Designing a minibinder against Tha p 1

The target is the allergen Tha p 1 from Thaumetopoea pityocampa.

Target sequence: GETYSDKYDTIDVNEVLQSERLLKGYVECLLDKGRCTPDGKELKDTLPDALEHECSKCTEKQKSGADTVIRHLVNKRPELWKELAVKYDPENIYQERYKDRLESVKEH

Starting binder: NKKKKGKKSKAQKEKEKLMKEAKKLLKKYEKKYGENGPKPNPKLKIGIIRLILGLMEEEEEDPDKPPSEEFIREVKKFRKALQ

Folding the sequences together gives this model.
């Protein structure tokens, strides 16, 4: 079907979030502040489409992983979340579109 | 910090060679553990990605420094793991 490559399904997002080197590497790639690993480039290339289509092309594991990453960034790394939002959602379109989901991850 | 311009040093060439090999290892992982491969080994994949990032960081911090021996050992380790 029309889904993104499942090679993202083989990465453990919790391992990434627990490693400052990995997290920084992916975030700097996404922000054009650093070079990209091959899989980081793939993520960067697909992220705008995923945001536009509410991750409709994502596998279930990709949706779960995205939720885990968003929850971490919003709650534990709000500075990184803000930088990413400025780059990928400068008009706040996606945060408004998905605000109920975002509010659910912010509340502890 | 002024970066050298012009021809790359021996250290820079050696780091580029390790980087190219690390990227090939990641592709080899993806080919071996793809859709029809054995059960995924996410710790191995993360290790290769961490190696690539480490090489990038070392190049940014000190382009003229030879690659740390740990990166050389990690390339050999991952090459063997993907045989």
């Amino acid at each position: 079907g029309e889904t993104y490559s499942d090679k993202y399904d083989t990465i453990d997002v919790n391992e990434v979030l627990q490693s400052e080197r990995l997290l920084k590497g992916y975030v700097e790639c996404l922000l054009d502040k650093g070079r990209c690993t091959p899989d980081g480039k793939e993520l960067k290339d697909t992220l705008p489409d995923a945001l536009e289509h509410e991750c409709s092309k994502c596998t279930e594991k990709q949706k779960s992983g995205a939720d885990t990453v968003i929850r971490h960034l919003v709650n534990k790394r709000p500075e990184l979340w803000k930088e990413l939002a400025v780059k990928y959602d400068p008009e706040n379109i996606y945060q408004e579109r998905y605000k109920d989901r975002l509010e659910s991850v912010k509340e502890h | 910090n002024k970066k050298k311009k012009g021809k790359k040093s021996k250290a820079q060439k050696e780091k580029e060679k390790l980087m190219k090999e690390a990227k090939k290892l990641l592709k080899k992982y993806e080919k071996k553990y793809g859709e029809n491969g054995p059960k995924p080994n996410p710790k191995l994949k993360i290790g290769i990605i961490r190696l690539i990032l480490g090489l990038m960081e070392e190049e940014e911090e000190d382009p003229d420094k030879p690659p740390s021996e740990e990166f050389i050992r990690e390339v050999k380790k991952f090459r063997k793991a993907l045989q």

All structures here are computer models, and every effect on binding is predicted from them rather than measured.

What does I49→F + R50→E + M56→D do to the starting binder? It scores about the same, so the start remains the template, the best design so far and the one on which the next trial builds. The model cannot place the binder reliably on the target with or without these helix 2 mutations, leaving no contacts to compare.

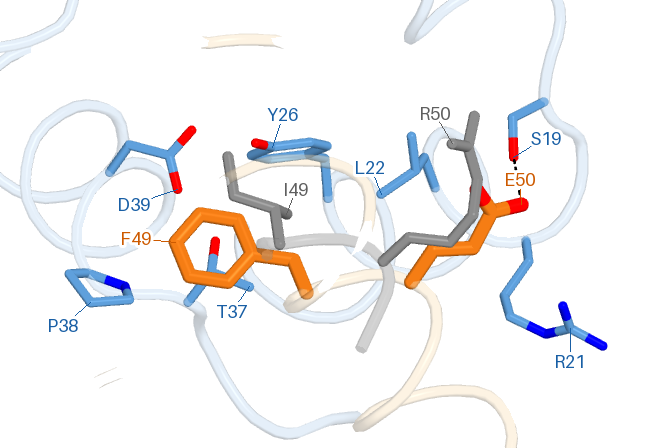
I49→F + R50→E, with old side chains in gray, new ones in orange and target residues, including R21, L22, Y26 and D39, in blue. Throughout, dashed lines are the polar contacts of just the one model drawn; the text counts only contacts that most of the models share.

How does G54→L, also in helix 2, fare? It is expected to help, and it becomes the template. The binder now has a credible placement, with L54 resting against target R21. Leucine may offer a surface for the long stem of that arginine, and it also favors a helix more than glycine does.

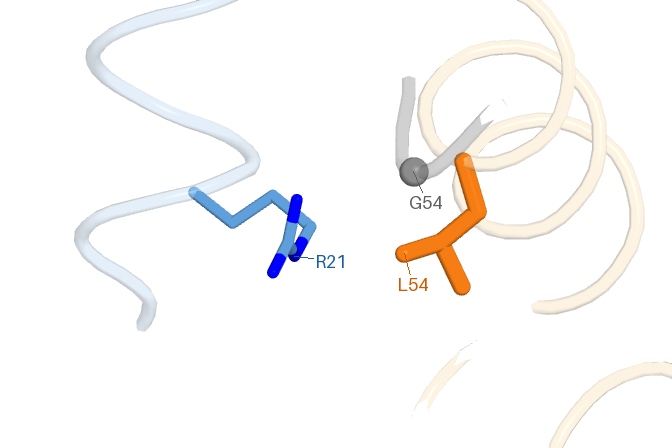
G54→L beside target R21.

What follows from K45→T + E57→R? The pair scores below the template and is dropped. In the template, binder K45 hydrogen-bonds to target T10 and the backbone of K7 and touches I11, while binder E57 forms a salt bridge with target R21. The mutant has no dependable placement. An arginine at 57 could repel R21, but the trial cannot separate this from the loss of the lysine.

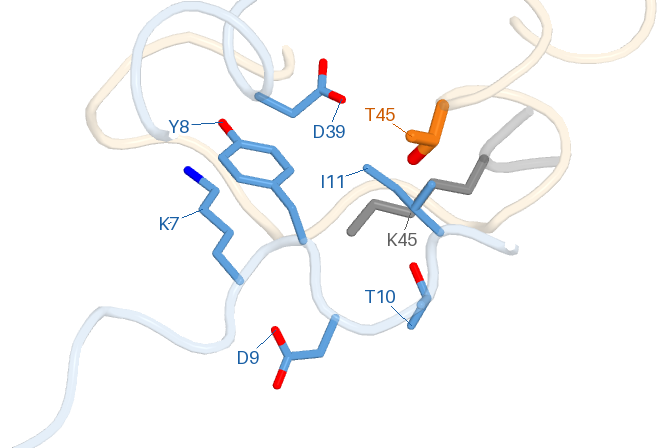
K45→T near target K7, T10 and I11.

Does L54→H change the prediction? The design scores about level with the template, so leucine stays. Histidine lies against target R21 as leucine does, which suggests that this contact accepts quite different side chains.

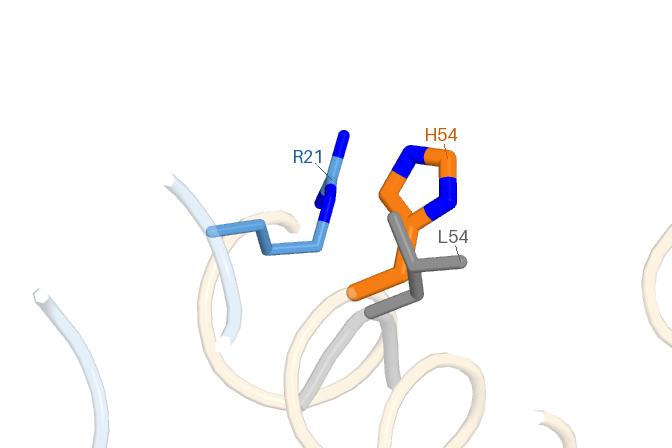
L54→H beside target R21.

What about R50→Y + I52→Q? By the model, this design is slightly more likely to bind, and both mutations are kept. Binder R50 only grazes target S19, R21 and L22, whereas Y50 sits against R21 and L22 and hydrogen-bonds to R21. Position 52 shifts from target T37 to P38, and binder M56 picks up target C36 and T37. Replacing a positive charge beside R21 with an aromatic ring is a plausible benefit, though neither mutation is tested alone.

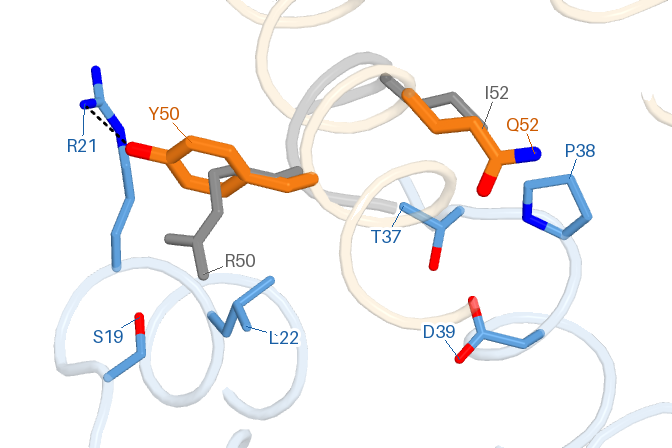
R50→Y + I52→Q with target R21, L22, T37 and P38.

How does the model treat I49→W? It expects a large reduction in affinity, and the template stands. Binder I49 fits against target I11 and D39, but with tryptophan there the model finds no reliable arrangement of the two proteins. The double ring is probably too bulky for this spot.

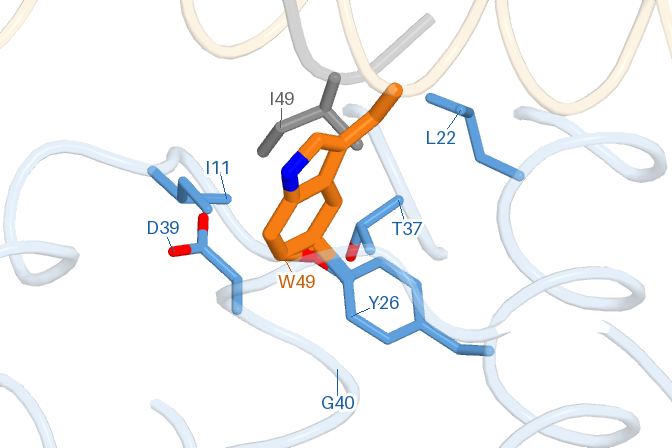
I49→W among target I11, L22, Y26 and D39.

What happens with K45→Q? It scores far above the template and replaces it. Just before this mutation, binder K45 lies against target Y8 and I11. Q45 touches T10 and I11 and hydrogen-bonds to T10, while binder K39, in a loop, gains a salt bridge with target D6. A shorter, neutral amide seems to suit this target loop. Lysine also reaches T10 in an earlier template, so the hydrogen bond may be only part of the reason.

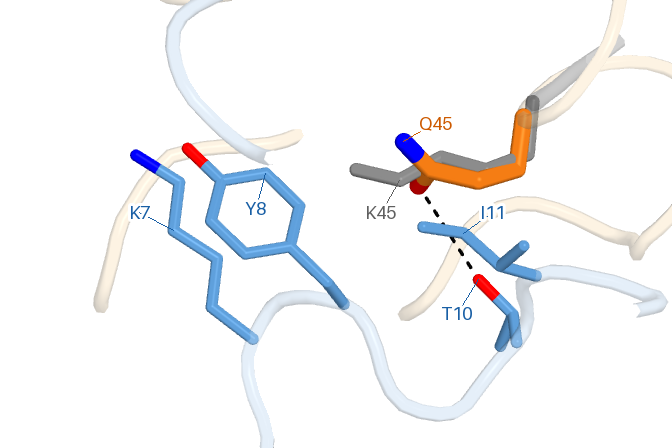
K45→Q with target K7, Y8, T10 and I11.

Does E57→D make a difference? It is expected neither to help nor to hurt, and the template keeps E57. Both acids form a salt bridge with target R21, so the charge appears to matter more than the length of the side chain.

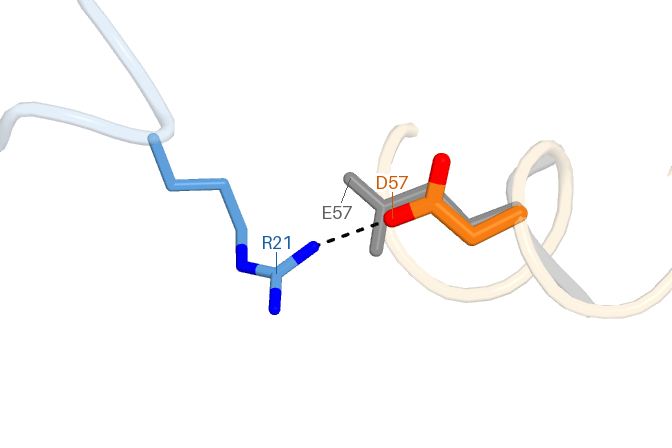
E57→D beside target R21.

Where does P40→L + Y50→F leave the design? It is less likely to bind, by the model, and is set aside. Binder P40, in a loop, brushes target T10, while L40 makes no lasting contact. F50 keeps the tyrosine's contacts with target R21 and L22. Elsewhere, binder Q45 loses its hydrogen bond to target T10 and its contact with I11, and binder L54 leaves target R21. Removing a rigid proline may rearrange the loop, but the missing tyrosine hydroxyl could also contribute.

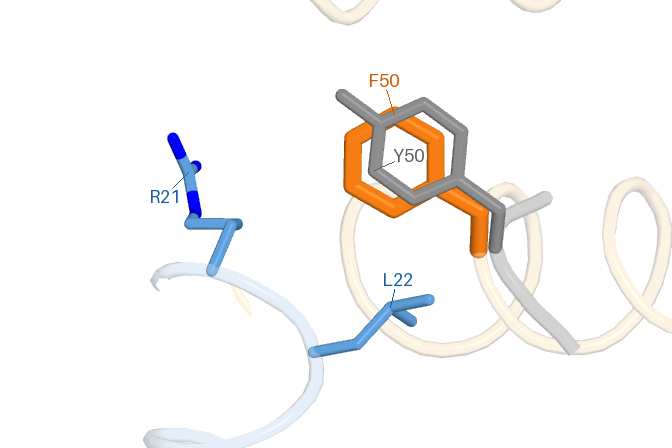
Y50→F with target R21 and L22.

What is the effect of I49→L + Q52→G + E59→W? The combination is expected to hurt greatly and is not kept. In the template, binder I49 meets target I11 and D39, binder Q52 meets target P38, and binder E59 forms a salt bridge with target R35. The mutant cannot be placed with confidence. A different shape at 49, a helix-loosening glycine at 52 and the lost charge at 59 are all possible causes.

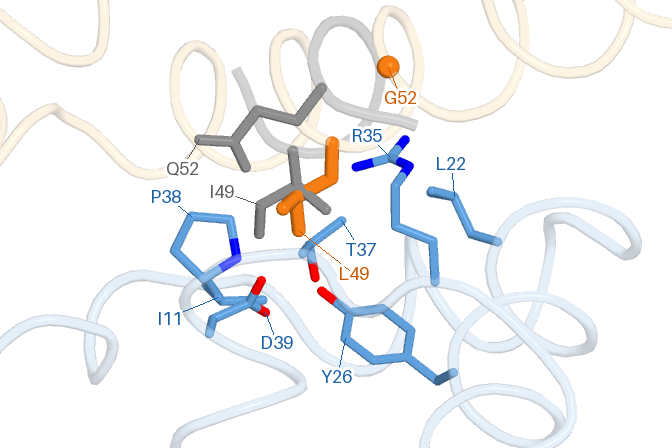
I49→L + Q52→G near target I11, L22, P38 and D39.

How does E14→A + L26→F + E57→D compare? It is expected to enhance affinity, and all three mutations enter the template. Binder positions 14 and 26, in helix 1, have no persistent contact with the target before or after, and D57 keeps the salt bridge to target R21. Binder I46 and I49 gain contact with target L22, and binder K39 with target T10. Those same gains appear with E57→D alone, which scores level, so the contacts do not explain the improvement. The helix 1 mutations may act through the binder's own fold.

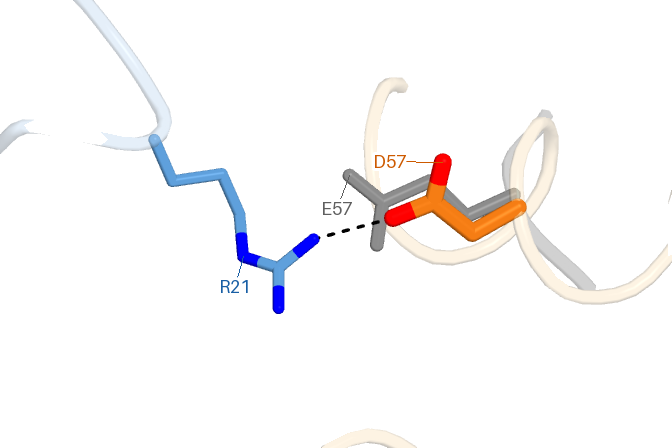
E57→D with target R21.

What does I46→R do? It scores below the template, so isoleucine stays. Binder I46 lies against target E15 and L22. Arginine might seem a natural partner for E15, yet it keeps only the L22 contact and forms no salt bridge. Binder I49 also loses target L22, and binder L54 loses target R21, suggesting that the long, charged side chain disturbs how the helix sits.

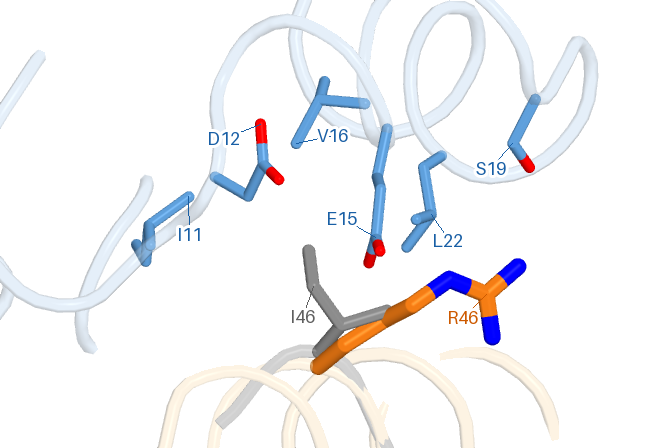
I46→R near target D12, E15 and L22.

And I49→Y? The model makes this design far less likely to bind, and it is discarded. Binder I49 touches target I11, L22 and D39. Tyrosine keeps I11 and D39 and adds Y8 and T37, but loses L22. Binder K39 also loses its salt bridge with target D6, and binder L53 its contact with target R21. As with tryptophan, a large ring probably pushes the helix out of position, even though the ring itself finds new neighbors.

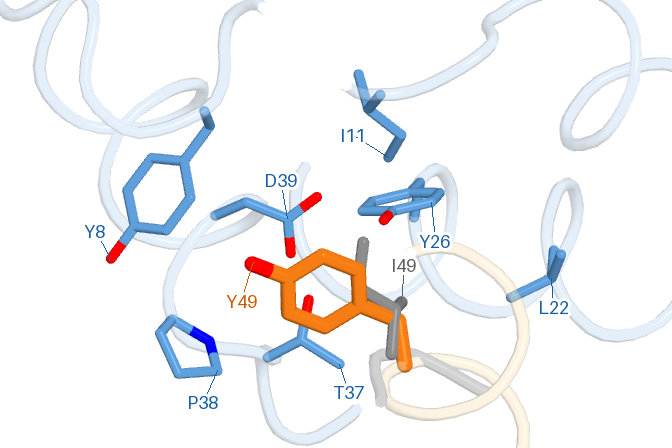
I49→Y among target Y8, I11, L22, T37 and D39.

What comes of S9→T + Q45→G? The pair is expected to reduce affinity, and the template is unchanged. Binder position 9 makes no stable target contact as either residue. Glycine at 45 gives up the hydrogen bond to target T10 and the contact with I11, making it the likelier cause, although the trial does not isolate it.

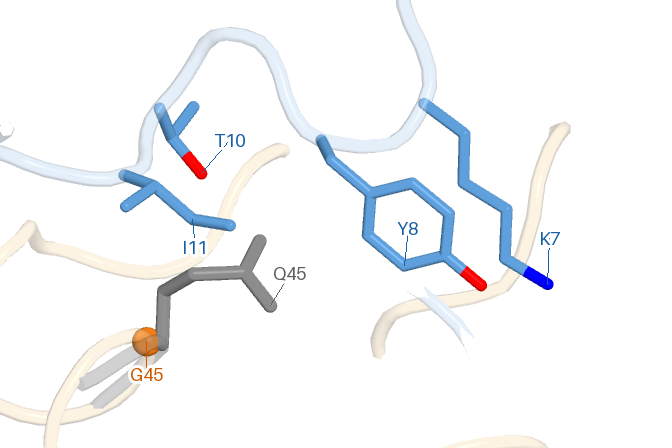
Q45→G with target K7, Y8, T10 and I11.

How does the design respond to I46→T? By the model it is about as likely to bind as before, and I46 is retained. Threonine no longer touches target L22, but stays against E15 and adds a hydrogen bond to it. The polar contact may make up for the lost nonpolar one.

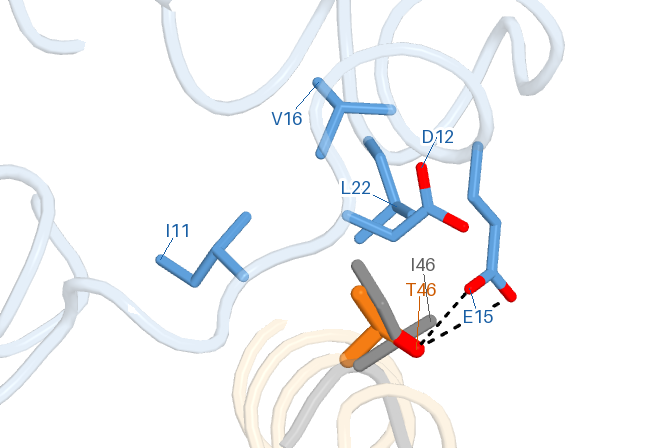
I46→T near target E15, V16 and L22.

What if L54→G restores the starting residue? That is expected to hurt, so leucine remains. Binder L54 rests on target R21, which glycine hardly reaches. Binder L53 also loses R21, and binder I49 loses target L22. Together with the earlier leucine and histidine trials, this suggests that position 54 needs a side chain large enough to meet R21.

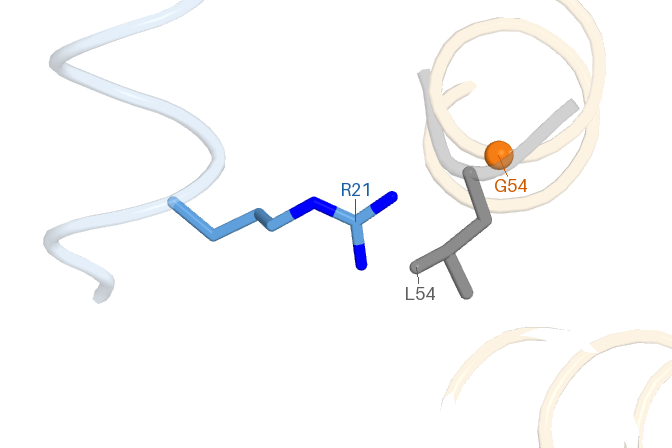
L54→G beside target R21.

The best design overall carries E14→A + L26→F + K45→Q + R50→Y + I52→Q + G54→L + E57→D. It scores far above the start, and its interface is predicted with confidence.

Final binder: NKKKKGKKSKAQKAKEKLMKEAKKLFKKYEKKYGENGPKPNPKLQIGIIYLQLLLMDEEEEDPDKPPSEEFIREVKKFRKALQ

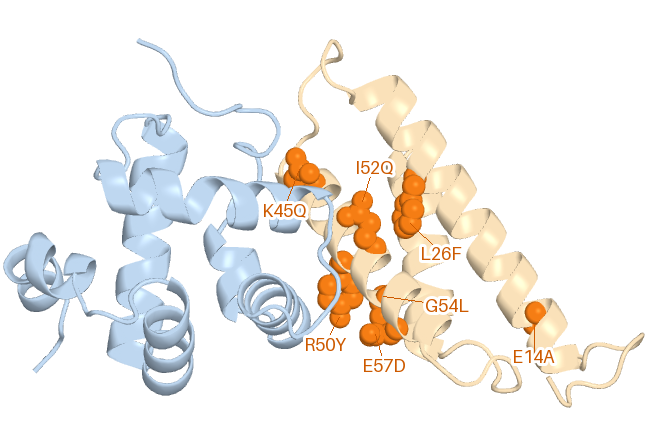
The whole final complex, with the target in pale blue, the binder in pale orange and side chains that differ from the start as orange spheres.

The predictions favor a binder that lays the largely nonpolar face of helix 2 across target I11, L22 and the stem of R21. Binder position 49 appears the most demanding and does best with isoleucine among the residues tried. Position 45 favors glutamine, which hydrogen-bonds to target T10. Position 46 accepts isoleucine or threonine, and position 54 leucine or histidine. Tyrosine suits position 50, though the evidence comes only from paired mutations. Binder L53 and M56 extend this face to target T37.

Around it, the modelled interface pairs opposite charges: binder D57 and E70 with target R21, binder E59 with target R35, binder E30 with target K7, and binder K39 with target D6. Either acid serves at 57, while the other pairs are not tested individually. The predictions argue against large aromatic rings at 49, arginine at 46 and glycine at 54 and, less certainly because other mutations come with them, against glycine or threonine at 45 and a positive charge at 57.